# Remodelling an antibody Fv on the helical face of phage regulator AlpA

## The target surface and the starting design

The binder covers a mostly helical face of the target. Two helical stretches supply small, polar and charged side chains, the loop after the first of them adds exposed backbone and a lysine, and a loop near the end of the chain adds an acidic residue. The target is AlpA, a phage transcriptional regulator from Desulfovibrio, and the binder is an antibody Fv with a heavy and a light chain. All structures and binding effects described here are computed, not measured, so whether any design really binds is unknown.

Target sequence: MTTHEIMAIPPAIPLEGFVRTKQVLQMFPIGRTTLWRKIRAGKFPKPRKLGPKTSVWDVAELRALKDSIMREDGNEQF

Starting design, heavy then light chain: VH: QVQLQESGPGLVAPSQSLSITCTVSGFSLTDRSVNWVRQPPGKGLEWLGMISDDGKTAYNSALKSRLSISKDNSKSQVFLKMNSLHTDDTARYYCARKNLHYLDYWGQGTTVTVSS VL: DIVLTQSPASLSASVGETVTITCRASGNVGVFLAWYQQKQGKSPQLLVYYAKILADGVPSRFSGSGSGTQYSLKINSLQPDDFGSYYCQHMERGATFGGGTKLEIK

This is the structural model for those sequences.
Amino acid sequence: MTTHEIMAIPPAIPLEGFVRTKQVLQMFPIGRTTLWRKIRAGKFPKPRKLGPKTSVWDVAELRALKDSIMREDGNEQF
Amino acid sequence: QVQLQESGPGLVAPSQSLSITCTVSGFSLTDRSVNWVRQPPGKGLEWLGMISDDGKTAYNSALKSRLSISKDNSKSQVFLKMNSLHTDDTARYYCARKNLHYLDYWGQGTTVTVSS
Amino acid sequence: DIVLTQSPASLSASVGETVTITCRASGNVGVFLAWYQQKQGKSPQLLVYYAKILADGVPSRFSGSGSGTQYSLKINSLQPDDFGSYYCQHMERGATFGGGTKLEIK
Repeated sequence: MTTHEIMAIPPAIPLEGFVRTKQVLQMFPIGRTTLWRKIRAGKFPKPRKLGPKTSVWDVAELRALKDSIMREDGNEQF
Repeated sequence: QVQLQESGPGLVAPSQSLSITCTVSGFSLTDRSVNWVRQPPGKGLEWLGMISDDGKTAYNSALKSRLSISKDNSKSQVFLKMNSLHTDDTARYYCARKNLHYLDYWGQGTTVTVSS
Repeated sequence: DIVLTQSPASLSASVGETVTITCRASGNVGVFLAWYQQKQGKSPQLLVYYAKILADGVPSRFSGSGSGTQYSLKINSLQPDDFGSYYCQHMERGATFGGGTKLEIK
């Protein structure tokens, strides 16, 4: 195992606060293009702006979405 | 800019049918569900039904036998039809866009009065 | 079918007061509860979704809470612009609204 392989432990998703696109895709393992298509379709939360180039998601909102997917029995496709 | 606008007949006689058109802009009907909600004068909001991005519909169970929702994706229009009108159907009728599990954009509504 | 029961049906309060409006669901609705504000003669506007997340542009003096079958909307330090009607809403497959709460100036 090389040094860079040992260093590849993925960062934890915080219980509260904000995350960026990379962490969102860790939590919802879909492609980046799929993420933005779902946002356009109103099936994934839009990011919030903390600054002009800083787009983040509220973890609480992402958890609510995760709960909705696990709760639904195929009524609305994710 | 997302907009929804309702257009309806204004005054309709009892026992006849109501037809309302919701014209949308700023999004595609192939991407989003549109819902219908009404509000009788001085009363609360009542969900009527919806048409999904893929054309499937769902209706308020109390009104289902009288309601029909359809759309024309190419014209950006959603249609509400209600048969066998009663005076109790007098209300302001709204169309609204679904986002996740709530309605994020609403039209201004159109008032329909059912009276002889 | 889920039924939402709001209370009170109407409420009078003064500017600067704190008020709480409740919504009880006939079954577990989880996080799928939203709150809307409707001012006289206007369309409803989203205030809170997923029980407690504020919609864009909503002042922090509004807050939503609850889970399961019991939910609340709290408005701290009422402003003149806050008077109007408030509705809770559940939406998964279909939708339903609570009966509404009319908030009037005392």

Residues are numbered sequentially along each chain. Binder residues are labelled heavy or light; all others belong to the target.

In the starting model, the heavy chain sits over R40, A41 and the G42–P45 loop. Heavy R32 hydrogen-bonds to the backbone of R40 and A41, heavy D53 forms a salt bridge with K43, and heavy K98 forms one with E76. Heavy L100 pairs backbone to backbone with G42 and lies against K43, F44 and P45. The light chain covers the helix from E61 to R71: light Y49 bonds to E61, light V31 and Y50 rest on A64, light F32 covers S68 and R71, and light E92 forms a salt bridge with R71. This design is the first reference.

## Heavy N99Q

The edit N99Q, in CDR-H3, is predicted to bind far more tightly than the reference, and it is carried forward. N99 only grazes G42. Q99 lies against G42 and its side chain hydrogen-bonds to the backbone of F44. Nearby, heavy D31 gains a salt bridge with R40. The likely reason is length: glutamine carries the same amide as asparagine on a longer side chain, which can reach the loop.

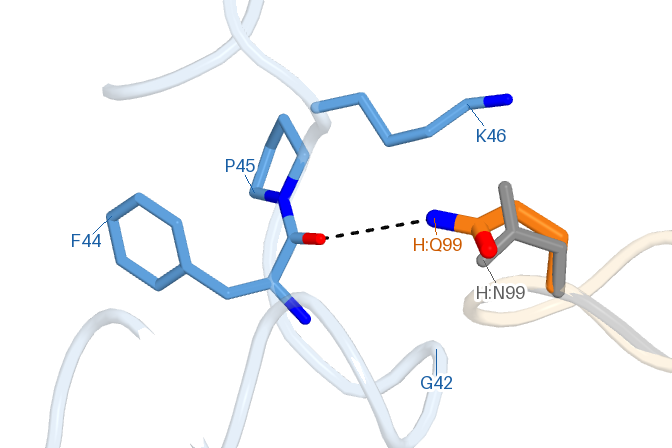
Close-up of heavy N99Q, with the old side chain in gray, the new one in orange and target residues G42, F44, P45 and K46 in blue. Throughout, dashed lines are the polar contacts of just the one model drawn; the description keeps to bonds found in a majority of the models.

## Heavy S52W + light F32H

The paired edits S52W, in CDR-H2, and F32H, in CDR-L1, are predicted to bind more tightly than the reference, and the pair becomes the new one. S52 has no lasting contact, whereas W52 hydrogen-bonds to E76. F32 covers S68 and R71; H32 gives up R71 but hydrogen-bonds to S68. Light V31, Y50 and I53 also pick up contacts with S68, L65 and A60. Polar groups on both new side chains probably suit these polar neighbours, but the gain cannot be divided between the edits.

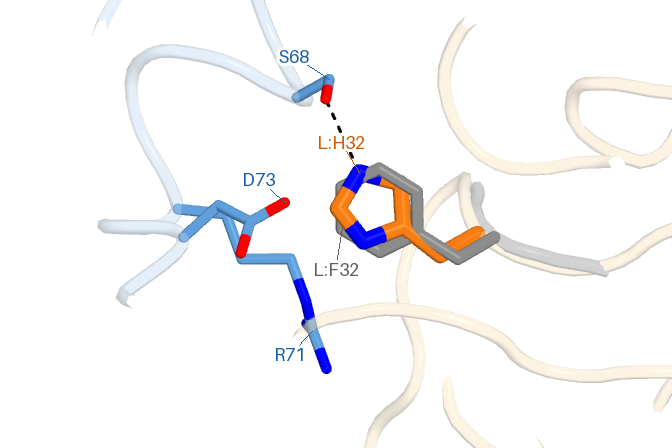
Close-up of light F32H with target residues S68, R71 and D73.

## Heavy L100R

The edit L100R, in CDR-H3, is predicted to bind far more weakly than the reference, which stays in place. L100 pairs with the backbone of G42 and covers K43, F44 and P45. R100 loses that pairing and the contacts with F44 and P45, turning instead to K43, L65 and E76, with a hydrogen bond to S68. The new polar contacts do not make up for the loss, perhaps because a long, positive side chain is a poor substitute for a greasy one beside F44, P45 and the like-charged K43.

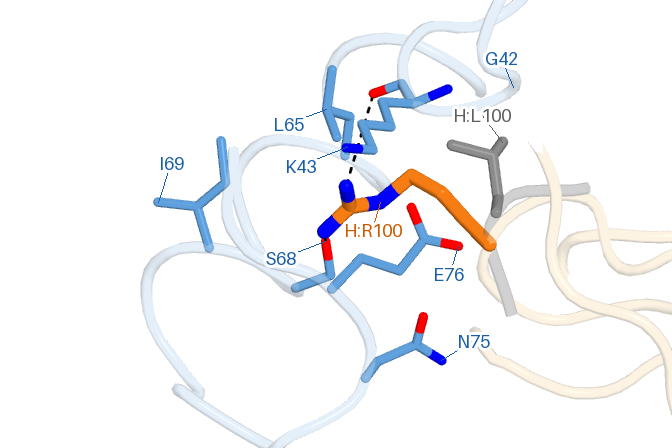
Close-up of heavy L100R with target residues G42, K43, L65, S68, I69, N75 and E76.

## Heavy L100V + light Y50H

The paired edits L100V, in CDR-H3, and Y50H, in CDR-L2, are predicted to bind far more weakly than the reference, so they are dropped. V100 keeps every listed contact of L100, including the backbone pairing with G42. Y50 spans A64, L65 and S68, while H50 moves to E61 and hydrogen-bonds there. The whole pose shifts, and the contacts of heavy D31 with R40 and heavy Q99 with F44 disappear. Histidine's smaller ring may cover the helix less well, but the pairing leaves the share of each edit open.

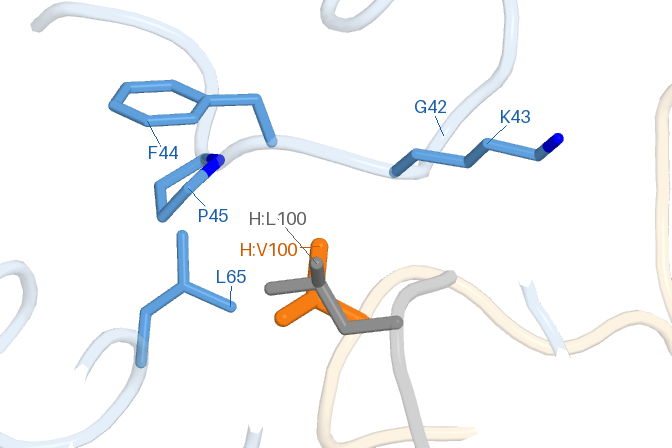
Close-up of heavy L100V with target residues G42, K43, F44, P45 and L65.

## Heavy Q99N + light H32F

The paired edits Q99N and H32F, which restore the starting residues in CDR-H3 and CDR-L1, are predicted to bind far more weakly than the reference; nothing is carried forward. Q99 holds G42 and the backbone of F44, but N99 is left just brushing G42. H32 bonds to S68, while F32 covers S68 and R71 without that bond. Heavy D31 also loses its contact with R40. The shorter amide at heavy 99 is a likely contributor, since lengthening it alone gave a large predicted gain, but the effect of H32F remains unseparated.

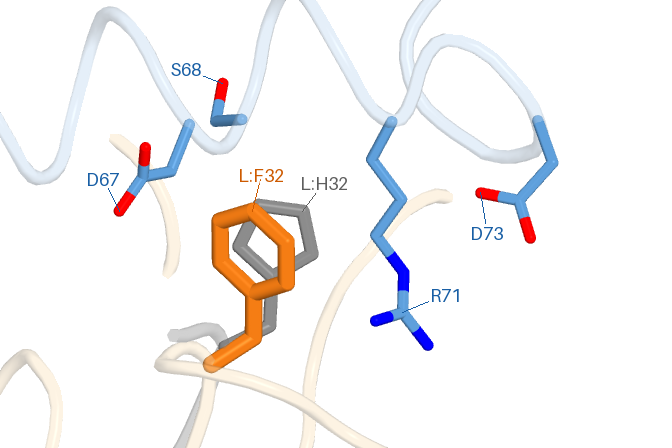
Close-up of light H32F with target residues D67, S68, R71 and D73.

## Heavy K98R + light I53D

The paired edits K98R, in CDR-H3, and I53D, in CDR-L2, are predicted to bind far more weakly than the reference, which is retained. K98 forms a salt bridge with E76, and I53 rests on A60 and E61. In the variant, neither new side chain can be placed reliably, so there are no new contacts to interpret. One plausible problem is I53D, which puts a negative charge where a greasy side chain sat beside the negative E61. K98R keeps the positive charge, yet its own effect is unknown.

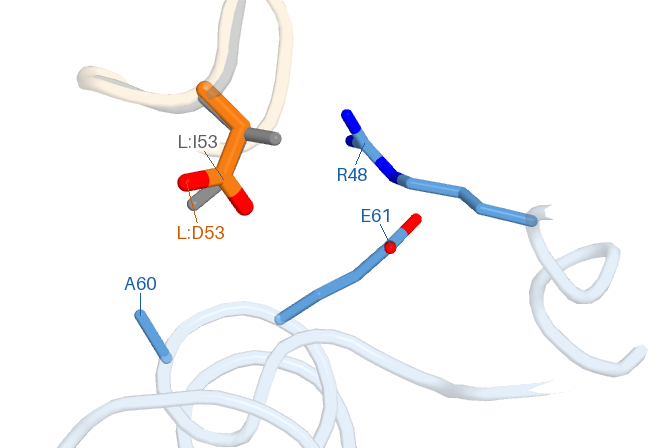
Close-up of light I53D, the variant laid onto the earlier design's pose, with target residues R48, A60 and E61.

## Light R93L

The edit R93L, in CDR-L3, is predicted to bind about as tightly as the reference, which therefore stands. R93 both hydrogen-bonds to N75 and lies against it. L93 keeps the packing and loses the bond, as expected for a side chain with no polar group. The hydrogen bond to N75 therefore seems to add little to the predicted binding.

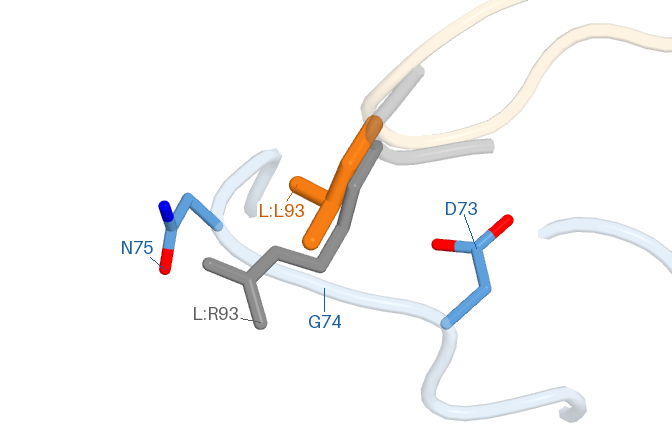
Close-up of light R93L with target residues D73, G74 and N75.

## Heavy R32T

The edit R32T, in CDR-H1, is predicted to bind far more weakly than the reference and is not kept. R32 hydrogen-bonds to the backbone of R40 and covers A41 and G42. T32 makes only slight contact with A41. Across the interface, light H32 loses its bond to S68, and light V31 and Y50 lose contacts with S68 and L65. Threonine is probably too short to replace arginine's reach over this part of the target.

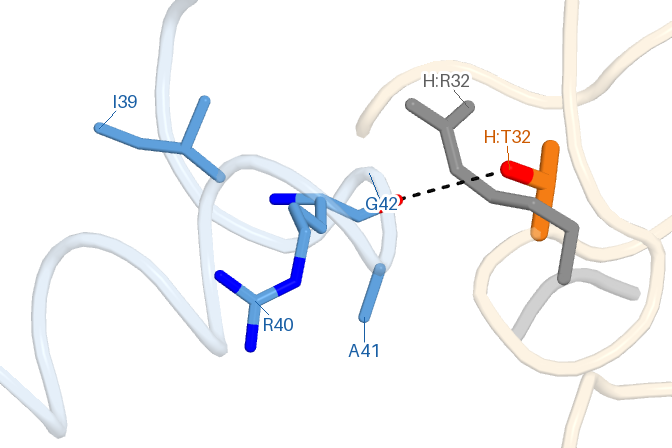
Close-up of heavy R32T with target residues I39, R40, A41 and G42.

## Light Y50M

The edit Y50M, in CDR-L2, is predicted to bind more weakly than the reference, which remains the one to beat. Y50 lies across A64, L65 and S68; M50 touches E61 and A64 instead. The salt bridge between heavy K98 and E76 is also lost, as is the contact of light V31 with S68. Methionine is greasy but lacks an aromatic ring, and the broad tyrosine may simply cover this stretch of helix better.

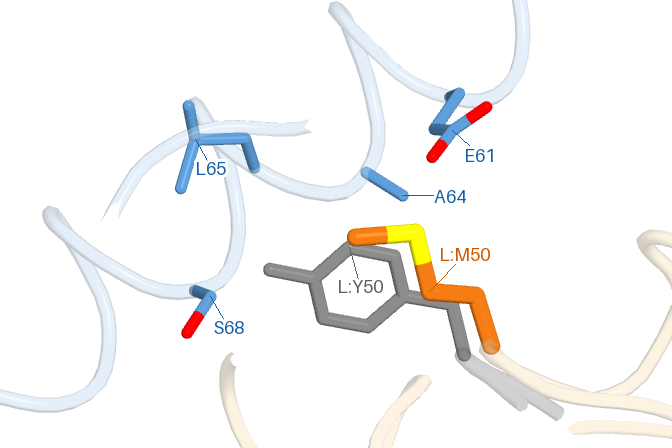
Close-up of light Y50M with target residues E61, A64, L65 and S68.

## Light V29E

The edit V29E, in CDR-L1, is predicted to bind more weakly than the reference, so V29 is restored. V29 itself has only marginal contact with R71, and E29 has no lasting contact at all. The losses are in its neighbours: light N28 no longer bonds through its backbone to R71, and light V31 leaves A64 and S68. The effect therefore looks indirect, perhaps because a charged side chain in place of a greasy one disturbs the loop.

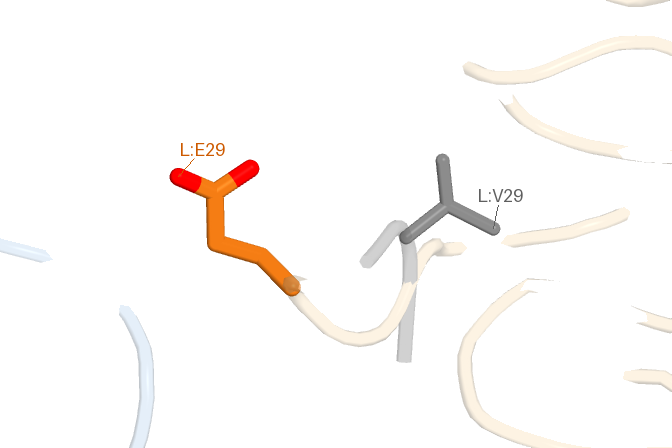
Close-up of light V29E, the old binder laid onto the new pose, with no target residue close enough to be drawn.

## Heavy D53R + light Y49E

The paired edits D53R, in CDR-H2, and Y49E, in the light-chain framework, are predicted to bind far more weakly than the reference, which is unchanged. D53 forms a salt bridge with K43, and Y49 bonds to and rests on E61. Neither replacement gets a dependable position in the model. Both edits set like charges against each other, R53 facing K43 and E49 facing E61, so repulsion is a reasonable inference, though not one that ranks the two edits.

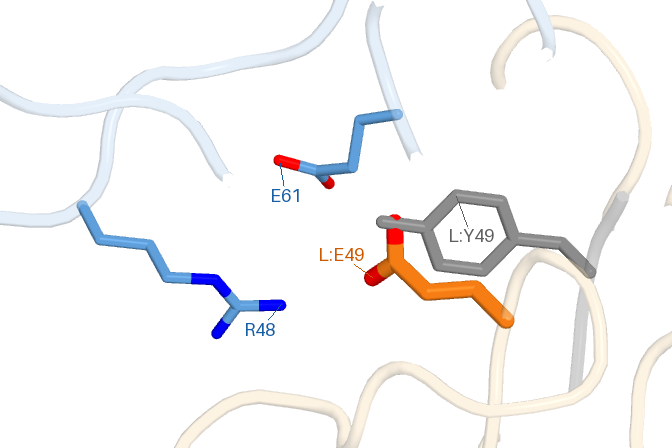
Close-up of light Y49E with target residues R48 and E61.

## Light V29D + I53R

The paired edits V29D, in CDR-L1, and I53R, in CDR-L2, are predicted to bind far more weakly than the reference and go no further. D29 still just reaches R71. I53 covers A60 and E61, whereas R53 forms a salt bridge with D58, and light Y49 gains a bond to R48. Meanwhile light N28 loses R71, and light V31 loses A64 and S68, the same losses seen with V29E. A charge at light 29 again seems to unsettle CDR-L1, but the part played by I53R is not isolated.

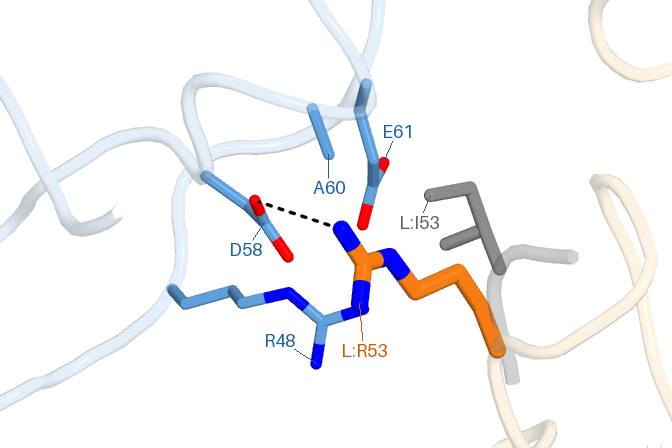
Close-up of light I53R with target residues R48, D58, A60 and E61.

## Light D56W

The edit D56W, in CDR-L2, is predicted to bind about as tightly as the reference, which keeps its place. D56 has little contact with R48, while W56 lies against it. In exchange, light V31 loses A64. The large aromatic ring does find a surface to cover, but that gain may be offset by the loss in CDR-L1.

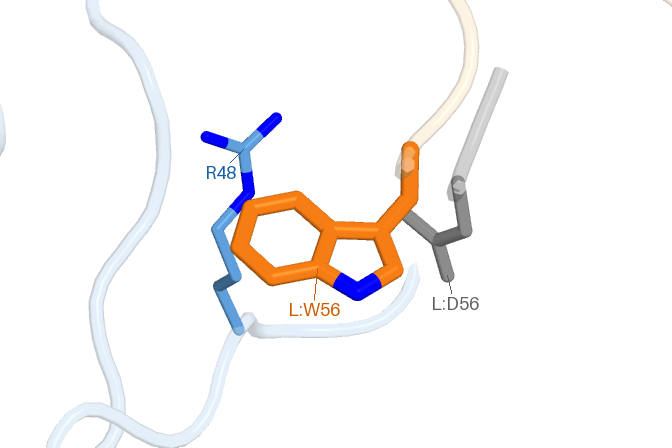
Close-up of light D56W with target residue R48.

## Light G30R

The edit G30R, in CDR-L1, is predicted to bind more weakly than the reference, so the glycine is kept. G30 comes only marginally near R71. R30 lies against R71, placing two positive charges side by side. The backbone bond from light N28 to R71 disappears, as does the contact of light V31 with A64. Repulsion between the arginines is the likeliest reason.

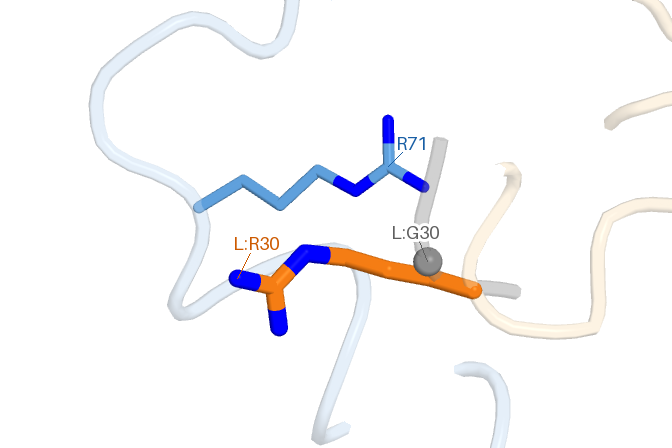
Close-up of light G30R with target residue R71.

## Light Y49R

The edit Y49R, in the light-chain framework, is predicted to bind more weakly than the reference, which holds. Y49 bonds to E61 and rests on it. R49 stays against E61 and forms a salt bridge, while light Y50 loses L65. On charge alone this exchange looks favorable, so the contacts do not really explain the result.

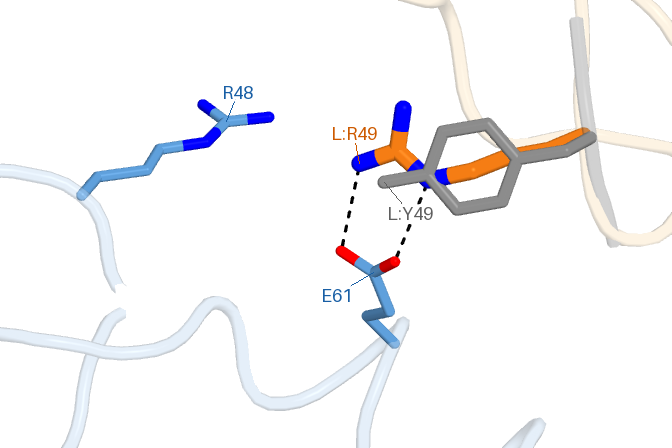
Close-up of light Y49R with target residues R48 and E61.

## Light Y49R + L54G

The paired edits Y49R and L54G, the second in CDR-L2, are predicted to bind more weakly than the reference, and neither is adopted. R49 again forms a salt bridge with E61. L54 has only a faint contact with R48, and G54 has none. Light Y50 gains E61 but loses L65, and light V31 loses S68. Y49R alone already weakens predicted binding, so nothing here shows that L54G adds harm or relieves it.

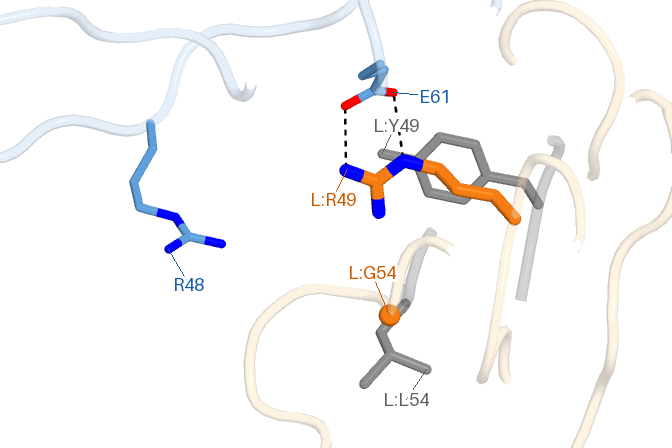
Close-up of light Y49R + L54G with target residues R48 and E61.

## Heavy D31Y + light N28R

The paired edits D31Y, in CDR-H1, and N28R, in CDR-L1, are predicted to bind about as tightly as the reference, which is not replaced. D31 forms a salt bridge with R40; Y31 loses it but covers R40 and A41. N28 bonds through its backbone to R71, and R28 hardly meets that residue. Light L54 gains a backbone bond to R48. Aromatic contact may stand in for the lost charge pair, although the two edits could also be offsetting each other.

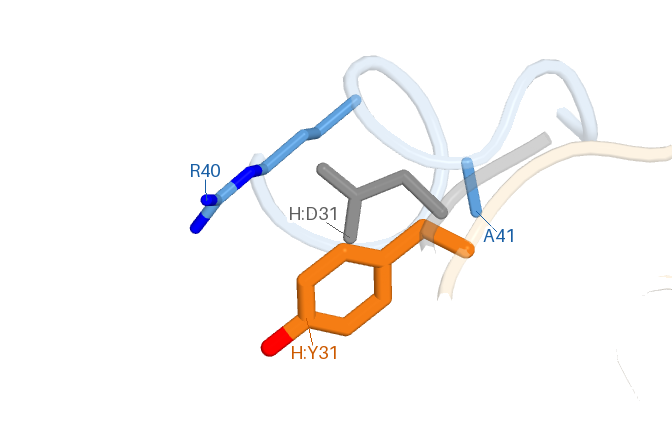
Close-up of heavy D31Y with target residues R40 and A41.

## Heavy Q99E

The edit Q99E, in CDR-H3, is predicted to bind more weakly than the reference, so Q99 stays. Q99 covers G42 and bonds to the backbone of F44. E99 has only light contact with G42, F44 and K46, and the bond is gone. Heavy D31 also loses its packing on R40. Glutamate is about as long as glutamine but has a negative charge in place of the neutral amide, so length alone does not appear to be enough here.

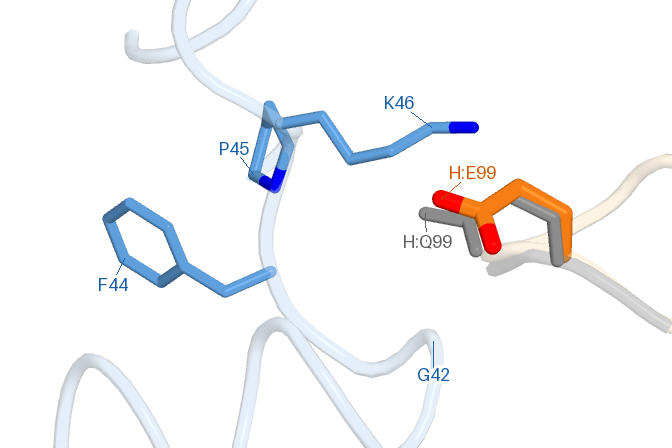
Close-up of heavy Q99E with target residues G42, F44, P45 and K46.

## The final design

The best design overall is the reference set by heavy S52W + light F32H on top of heavy N99Q. It is predicted to bind far more tightly than the starting design.

Final design, heavy then light chain: VH: QVQLQESGPGLVAPSQSLSITCTVSGFSLTDRSVNWVRQPPGKGLEWLGMIWDDGKTAYNSALKSRLSISKDNSKSQVFLKMNSLHTDDTARYYCARKQLHYLDYWGQGTTVTVSS VL: DIVLTQSPASLSASVGETVTITCRASGNVGVHLAWYQQKQGKSPQLLVYYAKILADGVPSRFSGSGSGTQYSLKINSLQPDDFGSYYCQHMERGATFGGGTKLEIK

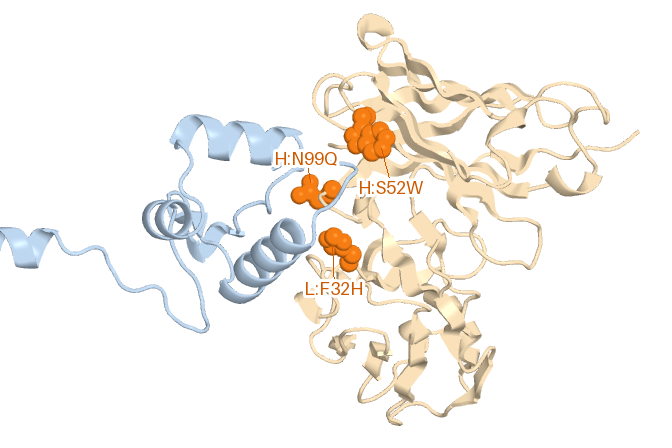
The whole final complex, with the target in pale blue, the binder in pale orange and the side chains that differ from the start as orange spheres.

## What this target wants from a binder

Over the G42–P45 loop, the predictions favor a long, neutral amide at heavy 99: glutamine does better than glutamate, and asparagine also falls short. They favor a greasy residue at heavy 100 and disfavor arginine; valine keeps the contacts, but was tried only alongside another edit. Heavy 32 needs arginine's reach to the backbone of R40.

Charge should complement the target. The models pair heavy D53 with K43, heavy K98 with E76 and light E92 with R71. Adding a positive charge beside R71, as at light 30, is disfavored. Reversing the charge at heavy 53 also looks unwise, though that edit was never tested alone. A new salt bridge is no guarantee, as arginine at light 49 shows.

On the E61–S68 helix, the predictions favor tyrosine at light 49 and light 50. Light 29 seems to need an uncharged side chain, to keep its loop in place. A greasy residue at light 53 is a sensible default, but its replacements always came with other edits. Tryptophan at heavy 52 and histidine at light 32 belong to the best design, with their separate contributions unresolved.

Light 93 and light 56 tolerate change with little predicted effect, so they offer freedom rather than clear gains.